# Changing a nanobody at the surface of GrpE

The target was the bacterial protein GrpE: MTDTLDDPQAYESAADNAPTTPDETTAETLRRERDDAVDRTLRLTAEFDNYRKRIDRERRDLADHLASELLTEFLPVLDDLERALAATPEHGDPALASHRLGLELIHRQFTEVLRRRNVVEIDTRGVDFDPNRHQAVGQDVSPDHREGEVLEEMRRGYTIGDRLLRPSIVRVATRG

The starting binder was a 112-residue nanobody: EVQLVESGGGLVQAGGSLRLSCVASGITIKNNMMAWYRQPPGNERDWVATIFYDELYSADSVKGRFTVSRDNAKNTLYLQMNSLEPEDTATYYCWDDLHRIWGQGTLVTVSS

Predicted complex (target, then binder):
Amino acid sequence: MTDTLDDPQAYESAADNAPTTPDETTAETLRRERDDAVDRTLRLTAEFDNYRKRIDRERRDLADHLASELLTEFLPVLDDLERALAATPEHGDPALASHRLGLELIHRQFTEVLRRRNVVEIDTRGVDFDPNRHQAVGQDVSPDHREGEVLEEMRRGYTIGDRLLRPSIVRVATRG
Amino acid sequence: EVQLVESGGGLVQAGGSLRLSCVASGITIKNNMMAWYRQPPGNERDWVATIFYDELYSADSVKGRFTVSRDNAKNTLYLQMNSLEPEDTATYYCWDDLHRIWGQGTLVTVSS
């Protein structure tokens, strides 16, 4: 509204003409200081949030590393237990049947601990060799298999979450 | 020049023992993945045993009878073969996985 009786041009000019009054200058200074303080607070809050996210990630990474180190040290014990089970037939000497049942219980308890920690076996049945999950220790000619297909698992591999805990040790096919 | 040279093959009676050697030159084999393979007459080359660091792996057909080992000071890979059977007759080859090289082979003949 450009009412000349109210002098909208004068009103805008009057606002411009009173920039040096103590109360207006003080109010403008305080507004600027408040806006600066708000801006600094927002920046510090964002920086703190970024720092907190980084620290939380670092704590999780450290915990995963320590768990991986400890669990990896126990995997040879699990390997030996599985070897002992493979060497003890299910049918045979009744005296060995009781010991086998005990070994099976221990194995089940061990693998349940691993499962609760998101430790999962790497599948090697009917898969192609994957250098991110497997380590090949031998190659044999097998015309009945794809080049690089896993023929045999020599040692079970595991992941913990998305990370490799240890690779599967495998023997792979070659067409020659 | 990188070479693997096998030795220690020969004729042995069933139930006997042999120790094969593979001397590496031009490379250091410490901690490498190294293996023994064998090729029976008229057949394909078969994996026998592997050493990687201190980990030992072997084929079921030789498990308990053959032992792979390494002497880093002599830069030499060994295969101790015990309780030999006529089916163990083959040319035995040394393999270094890092360099992808074969030795020349050493013939083992097991007579009944």

Residues are numbered sequentially along each chain, not by an antibody scheme. The site lay mostly on GrpE strands, where hydrophobic Val137 (in a loop), Met154 and Ile169 sat among polar and charged residues such as Gln135 and Arg155.

The nanobody met it with its CDR1 and CDR2 loops and its framework. Framework Tyr37 hydrogen-bonded to the backbone of GrpE Gln139, while Trp47 bonded to GrpE Val137 and Asp140 and lay against Gly138, Met154 and Arg171. All structures and outcomes here were computed, with no laboratory measurement.

## 1. M33Q, F52L and Y57F

In the starting binder, CDR1 Met33 rested against GrpE Gln135 and Val137. In CDR2, Phe52 grazed Gln135, and Tyr57 lay against Val137 and Ile169. The model predicted improved binding, and this mutant became the current lead.

Gln33 kept the Val137 contact and added hydrogen bonds to GrpE Gln135 and the Ala136 backbone. Leu52 brushed Gln135, Val137 and Ile169, while Phe57 extended its packing to Met154. An amide plausibly suited the polar groups, and a plain ring the hydrophobic patch, but no change was tested alone.

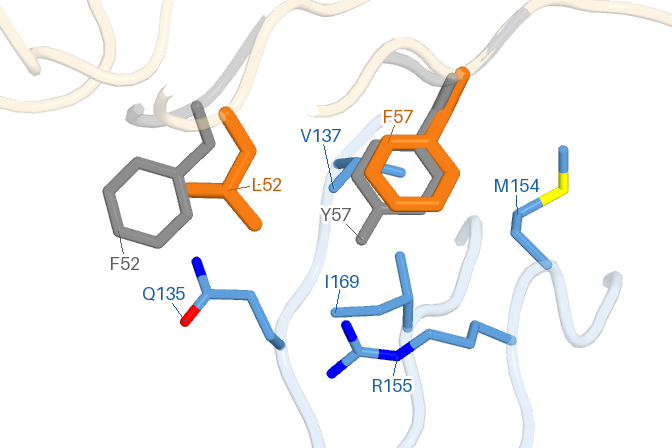
Y57F and F52L, with old side chains gray and new ones orange, beside GrpE Gln135, Val137, Met154 and Ile169 in blue. Here and below, any dashes link polar atoms that lie close in one sampled model; only those that persist from model to model count as bonds in the text.

## 2. T50Y and L52V

CDR2 Thr50 sat against GrpE Val137 and hydrogen-bonded to its backbone, while Leu52 made only light contacts. Predicted binding moved sharply downward from the current lead.

The mutant could not be placed reliably. Tyrosine may have been unable to reproduce threonine's close fit, though L52V could have contributed.

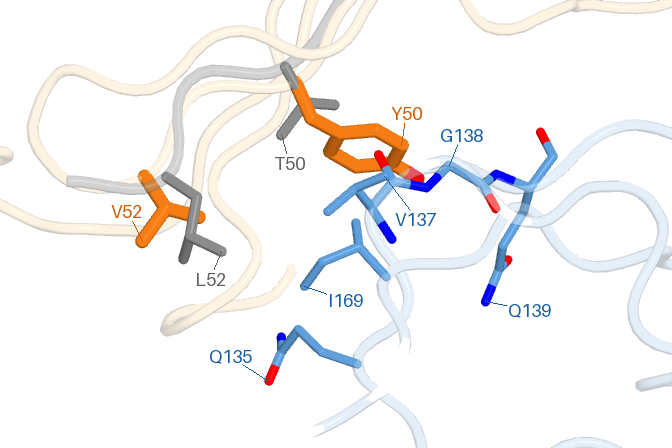
T50Y and L52V overlaid on the earlier pose, near GrpE Gln135, Val137 and Gly138.

## 3. K30S and S58Y

CDR1 Lys30 had no consistent target contact, and CDR2 Ser58 only grazed GrpE Met154. The computed result was a large loss of binding relative to the current lead.

No dependable arrangement emerged, and the sparse original contacts did not explain why.

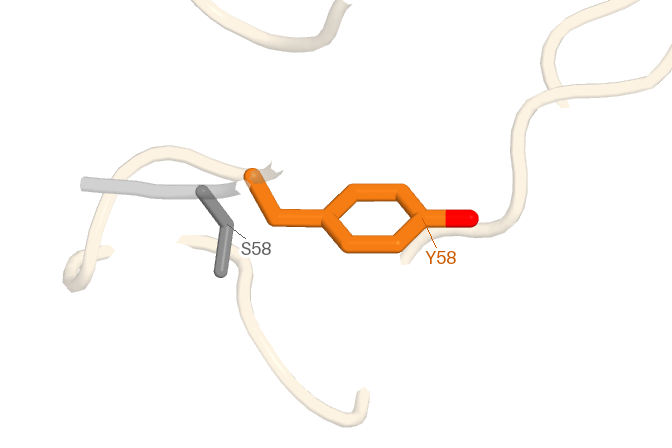
S58Y, with no GrpE residue close enough to draw.

## 4. T50S, L52K and S58V

Binder Thr50 bonded to the GrpE Val137 backbone, Leu52 brushed Gln135, Val137 and Ile169, and Ser58 skimmed Met154. The model predicted severely impaired binding, so the current lead stayed.

The mutant's placement was uncertain. Serine keeps a hydroxyl but lacks threonine's methyl group, and lysine brings charge near hydrophobic residues; either might have hurt.

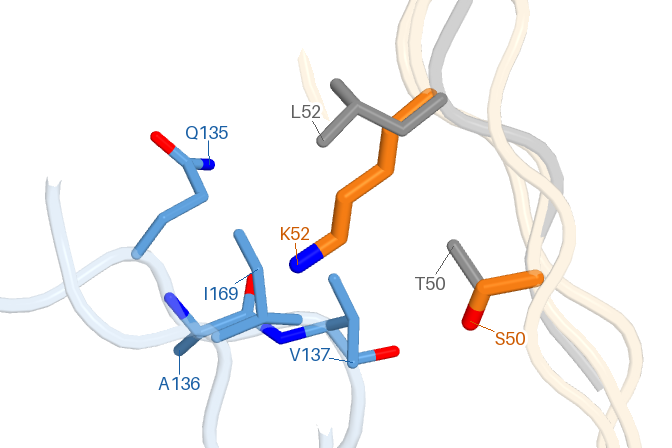
L52K and T50S overlaid on the earlier pose, near GrpE Gln135, Val137 and Ile169.

## 5. Q33M and E55D

Binder Gln33 hydrogen-bonded to GrpE Gln135 and Ala136, and CDR2 Glu55 formed a salt bridge with Arg155. Modelled binding fell far below the current lead's.

The nanobody sat differently, with Met33 against GrpE Ile169 and Asp55 just reaching Met154. Methionine cannot replace an amide's hydrogen bonds, which may have allowed the shift, although the changes were not separated.

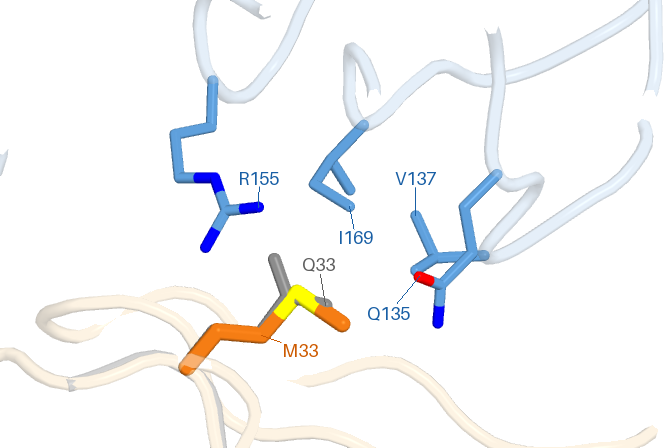
Q33M, with the old binder overlaid on the new pose, near GrpE Gln135, Val137 and Ile169.

## 6. L52H and F57L

Binder Leu52 touched the site lightly, while Phe57 covered GrpE Val137, Met154 and Ile169. The result was a large predicted loss of binding against the current lead.

New contacts could not be assigned. Leucine perhaps covered the patch less fully than a ring, or polar histidine suited position 52 poorly.

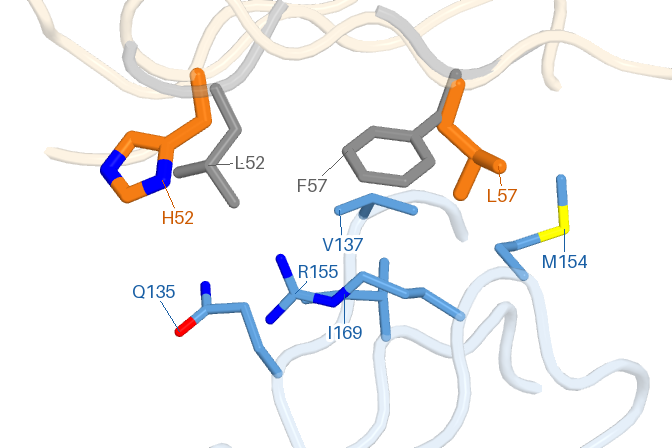
F57L and L52H overlaid on the earlier pose, near GrpE Val137, Met154 and Ile169.

## 7. S58Y and H99N

Binder Ser58 grazed GrpE Met154, and CDR3 His99 had no lasting target contact. The model predicted improved binding, and both changes entered the current lead.

Tyr58 still only grazed Met154, and Asn99 found no steady partner, leaving the gain unexplained. Since Tyr58 was tolerated here, mutant 3's loss may have involved K30S, alone or in combination.

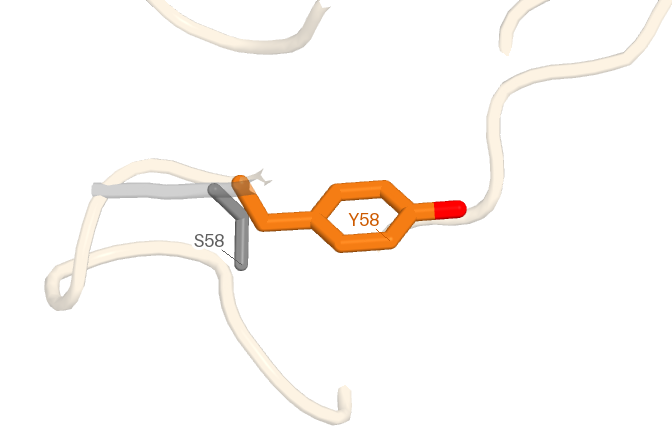
S58Y, with no target residue within drawing distance.

## 8. T28N, E55D and L56P

Binder Glu55 paired with GrpE Arg155, whereas CDR1 Thr28 and CDR2 Leu56 lacked stable target contacts. Predicted binding moved downward, and the current lead was kept.

Asp55 now scarcely reached Arg155, and neither Asn28 nor Pro56 engaged GrpE. Proline restricts the backbone and might have held the neighbouring acid out of position.

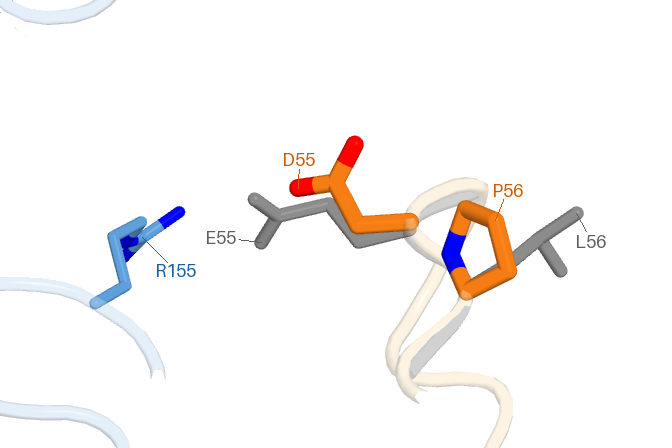
E55D and L56P beside GrpE Arg155.

## 9. E55D and R100K

Binder Glu55 still bridged to GrpE Arg155, and CDR3 Arg100 had no regular partner on the target. The computed result was a gain in binding, making this mutant the current lead.

Asp55 kept the salt bridge, and Lys100 made no steady contact. The shorter acid could therefore reach Arg155, suggesting that its companion changes mattered in mutants 5 and 8. The contacts did not explain the gain itself.

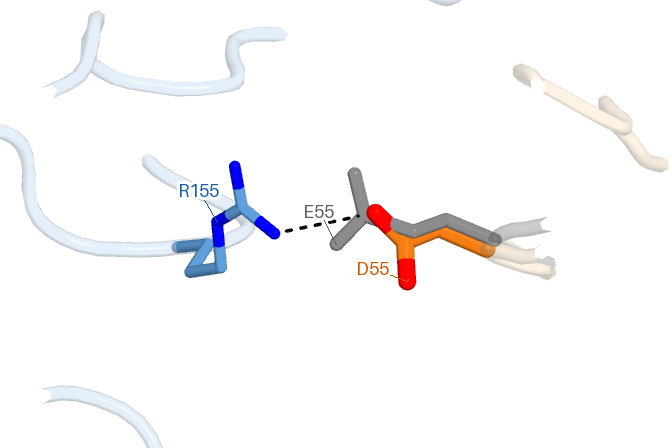
E55D beside GrpE Arg155.

## 10. T50I, L52I and Y58F

In the current lead, Thr50 bonded to the GrpE Val137 backbone, Leu52 now rested against Gln135, and Tyr58 skimmed Met154. The model predicted greatly impaired binding.

It gave no trustworthy placement. Isoleucine is branched like threonine but has no hydroxyl, so a lost hydrogen bond was one plausible cause.

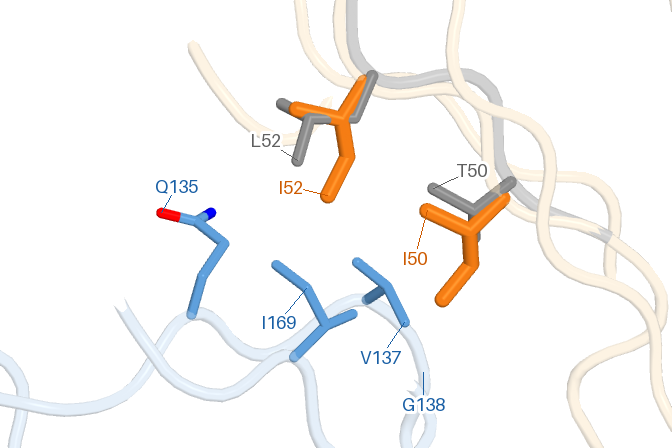
L52I and T50I overlaid on the earlier pose, near GrpE Gln135, Val137 and Gly138.

## 11. T50Y and F57Y

Binder Thr50 and Phe57 both lay against GrpE Val137, with the ring also meeting Met154 and Ile169. Expected binding dropped steeply from the current lead.

The interface was unresolved. Tyr57 had fitted this patch in the starting design, so suspicion fell more on the bulky Tyr50.

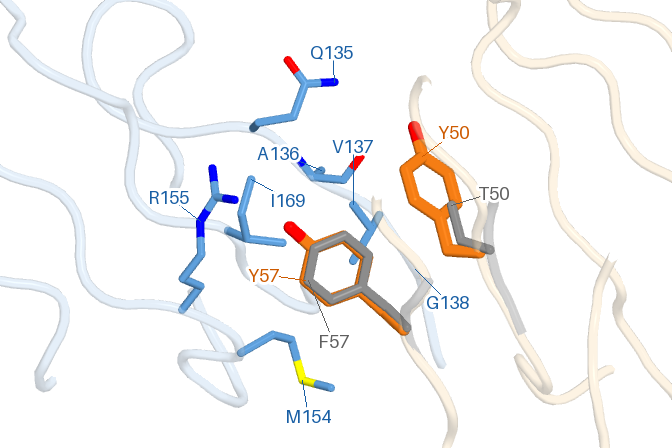
F57Y and T50Y overlaid on the earlier pose, near GrpE Val137, Met154 and Ile169.

## 12. Q33T, T50N and D55V

Binder Gln33 and Thr50 hydrogen-bonded along GrpE Gln135 to Val137, and Asp55 paired with Arg155. The prediction was a large loss of binding relative to the current lead.

No reliable complex emerged. Valine cannot form a salt bridge, and the other changes altered the reach of polar groups, so several interactions may have failed together.

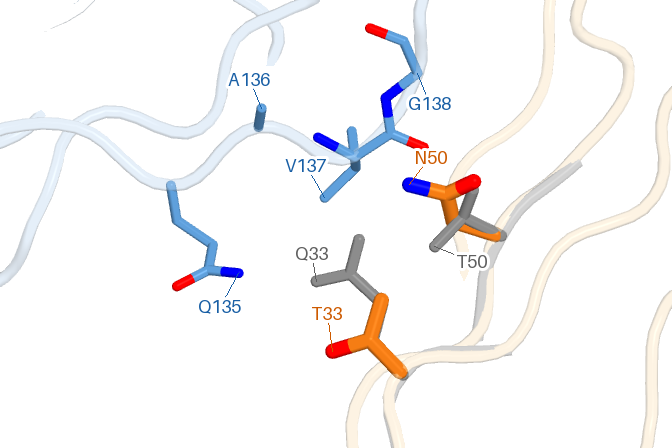
Q33T and T50N overlaid on the earlier pose, near GrpE Gln135, Ala136 and Val137.

## 13. T50D, L52D and F57H

Binder Thr50 met GrpE Val137, Leu52 met Gln135, and Phe57 covered the hydrophobic patch. The model predicted far weaker binding than the current lead's.

Placement was again uncertain. Burying acids and a polar ring against hydrophobic residues was probably costly, because such groups must give up contact with water.

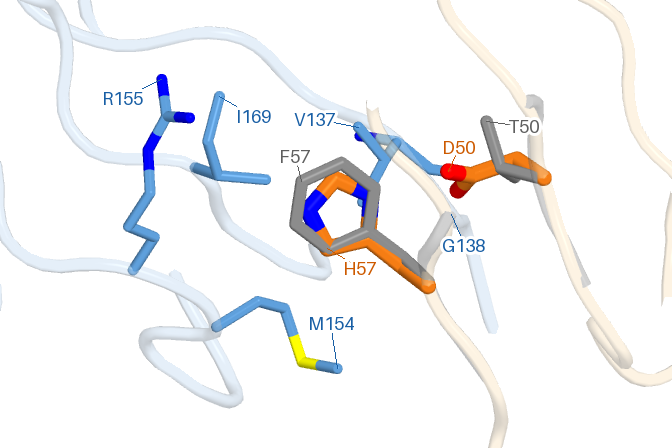
F57H and T50D overlaid on the earlier pose, near GrpE Val137, Met154 and Ile169.

## 14. T50I and F57L

Binder Thr50 held the GrpE Val137 backbone, while Phe57 spanned Val137, Met154 and Ile169. Computed binding went sharply downward from the current lead.

The new contacts were indeterminate. Hydrophobic character alone apparently could not replace the hydroxyl, the ring, or both.

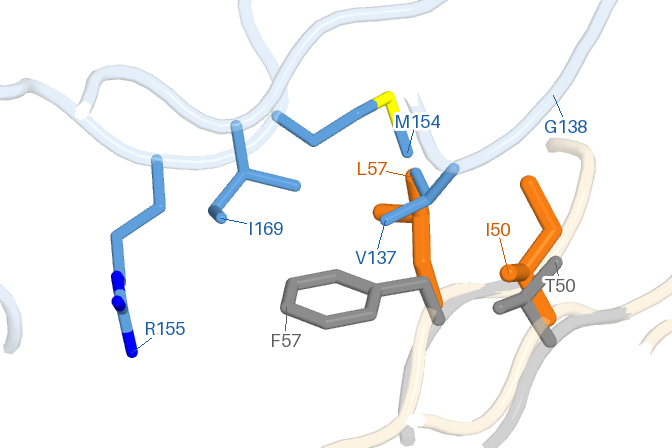
F57L and T50I overlaid on the earlier pose, near GrpE Val137, Met154 and Ile169.

## 15. T50S and L52N

Binder Thr50 bonded to and lay against GrpE Val137, and Leu52 leaned on Gln135. The result was a large predicted loss of binding against the current lead.

The model found no convincing fit. Both changes removed nonpolar surface, suggesting that packing mattered even with a hydroxyl retained at position 50.

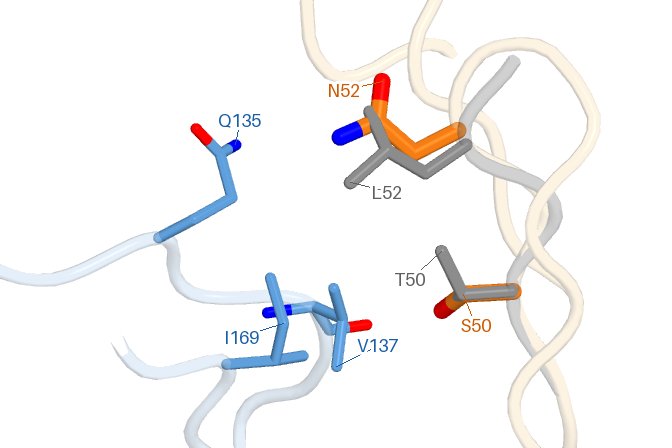
L52N and T50S overlaid on the earlier pose, near GrpE Gln135, Val137 and Ile169.

## The final design and what GrpE wants

The best design was mutant 9: EVQLVESGGGLVQAGGSLRLSCVASGITIKNNQMAWYRQPPGNERDWVATILYDDLFYADSVKGRFTVSRDNAKNTLYLQMNSLEPEDTATYYCWDDLNKIWGQGTLVTVSS

It carried M33Q, F52L, E55D, Y57F, S58Y, H99N and R100K. Its predicted binding was far better than the starting design's, and its interface was modelled with confidence.

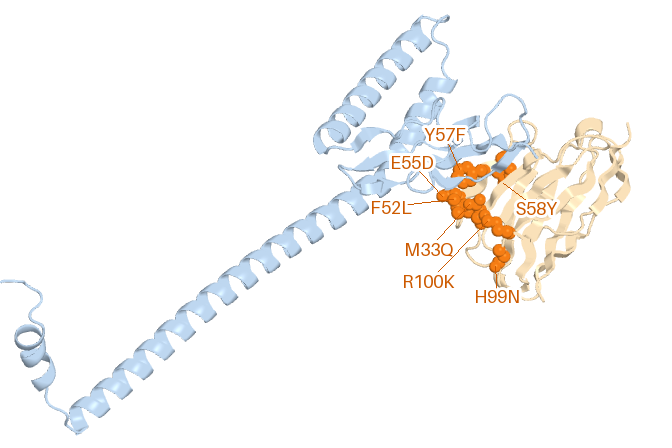
The final complex, with GrpE pale blue, the binder pale orange and side chains that differ from the start as orange spheres.

The predictions favored a binder gathered around GrpE Val137, with glutamine at 33 bonding to Gln135 and Ala136, threonine at 50 gripping Val137, and phenylalanine at 57 covering Val137, Met154 and Ile169. The best design also kept leucine at 52 against GrpE Gln135 and an acid at 55 paired with Arg155. Framework Tyr37, Glu44 and Trp47 supplied further contacts but were never varied. Neither were binder Asp46 and Asp60, which sat near the like charges of GrpE Asp140 and Glu152.

The predictions argued most consistently against replacing binder Thr50, whether with tyrosine, serine, isoleucine, asparagine or aspartate. They also disfavored mutants that gave up Gln33, Leu52, Phe57 or Lys30. Every mutant combined changes, so each of these single-position preferences remains an inference.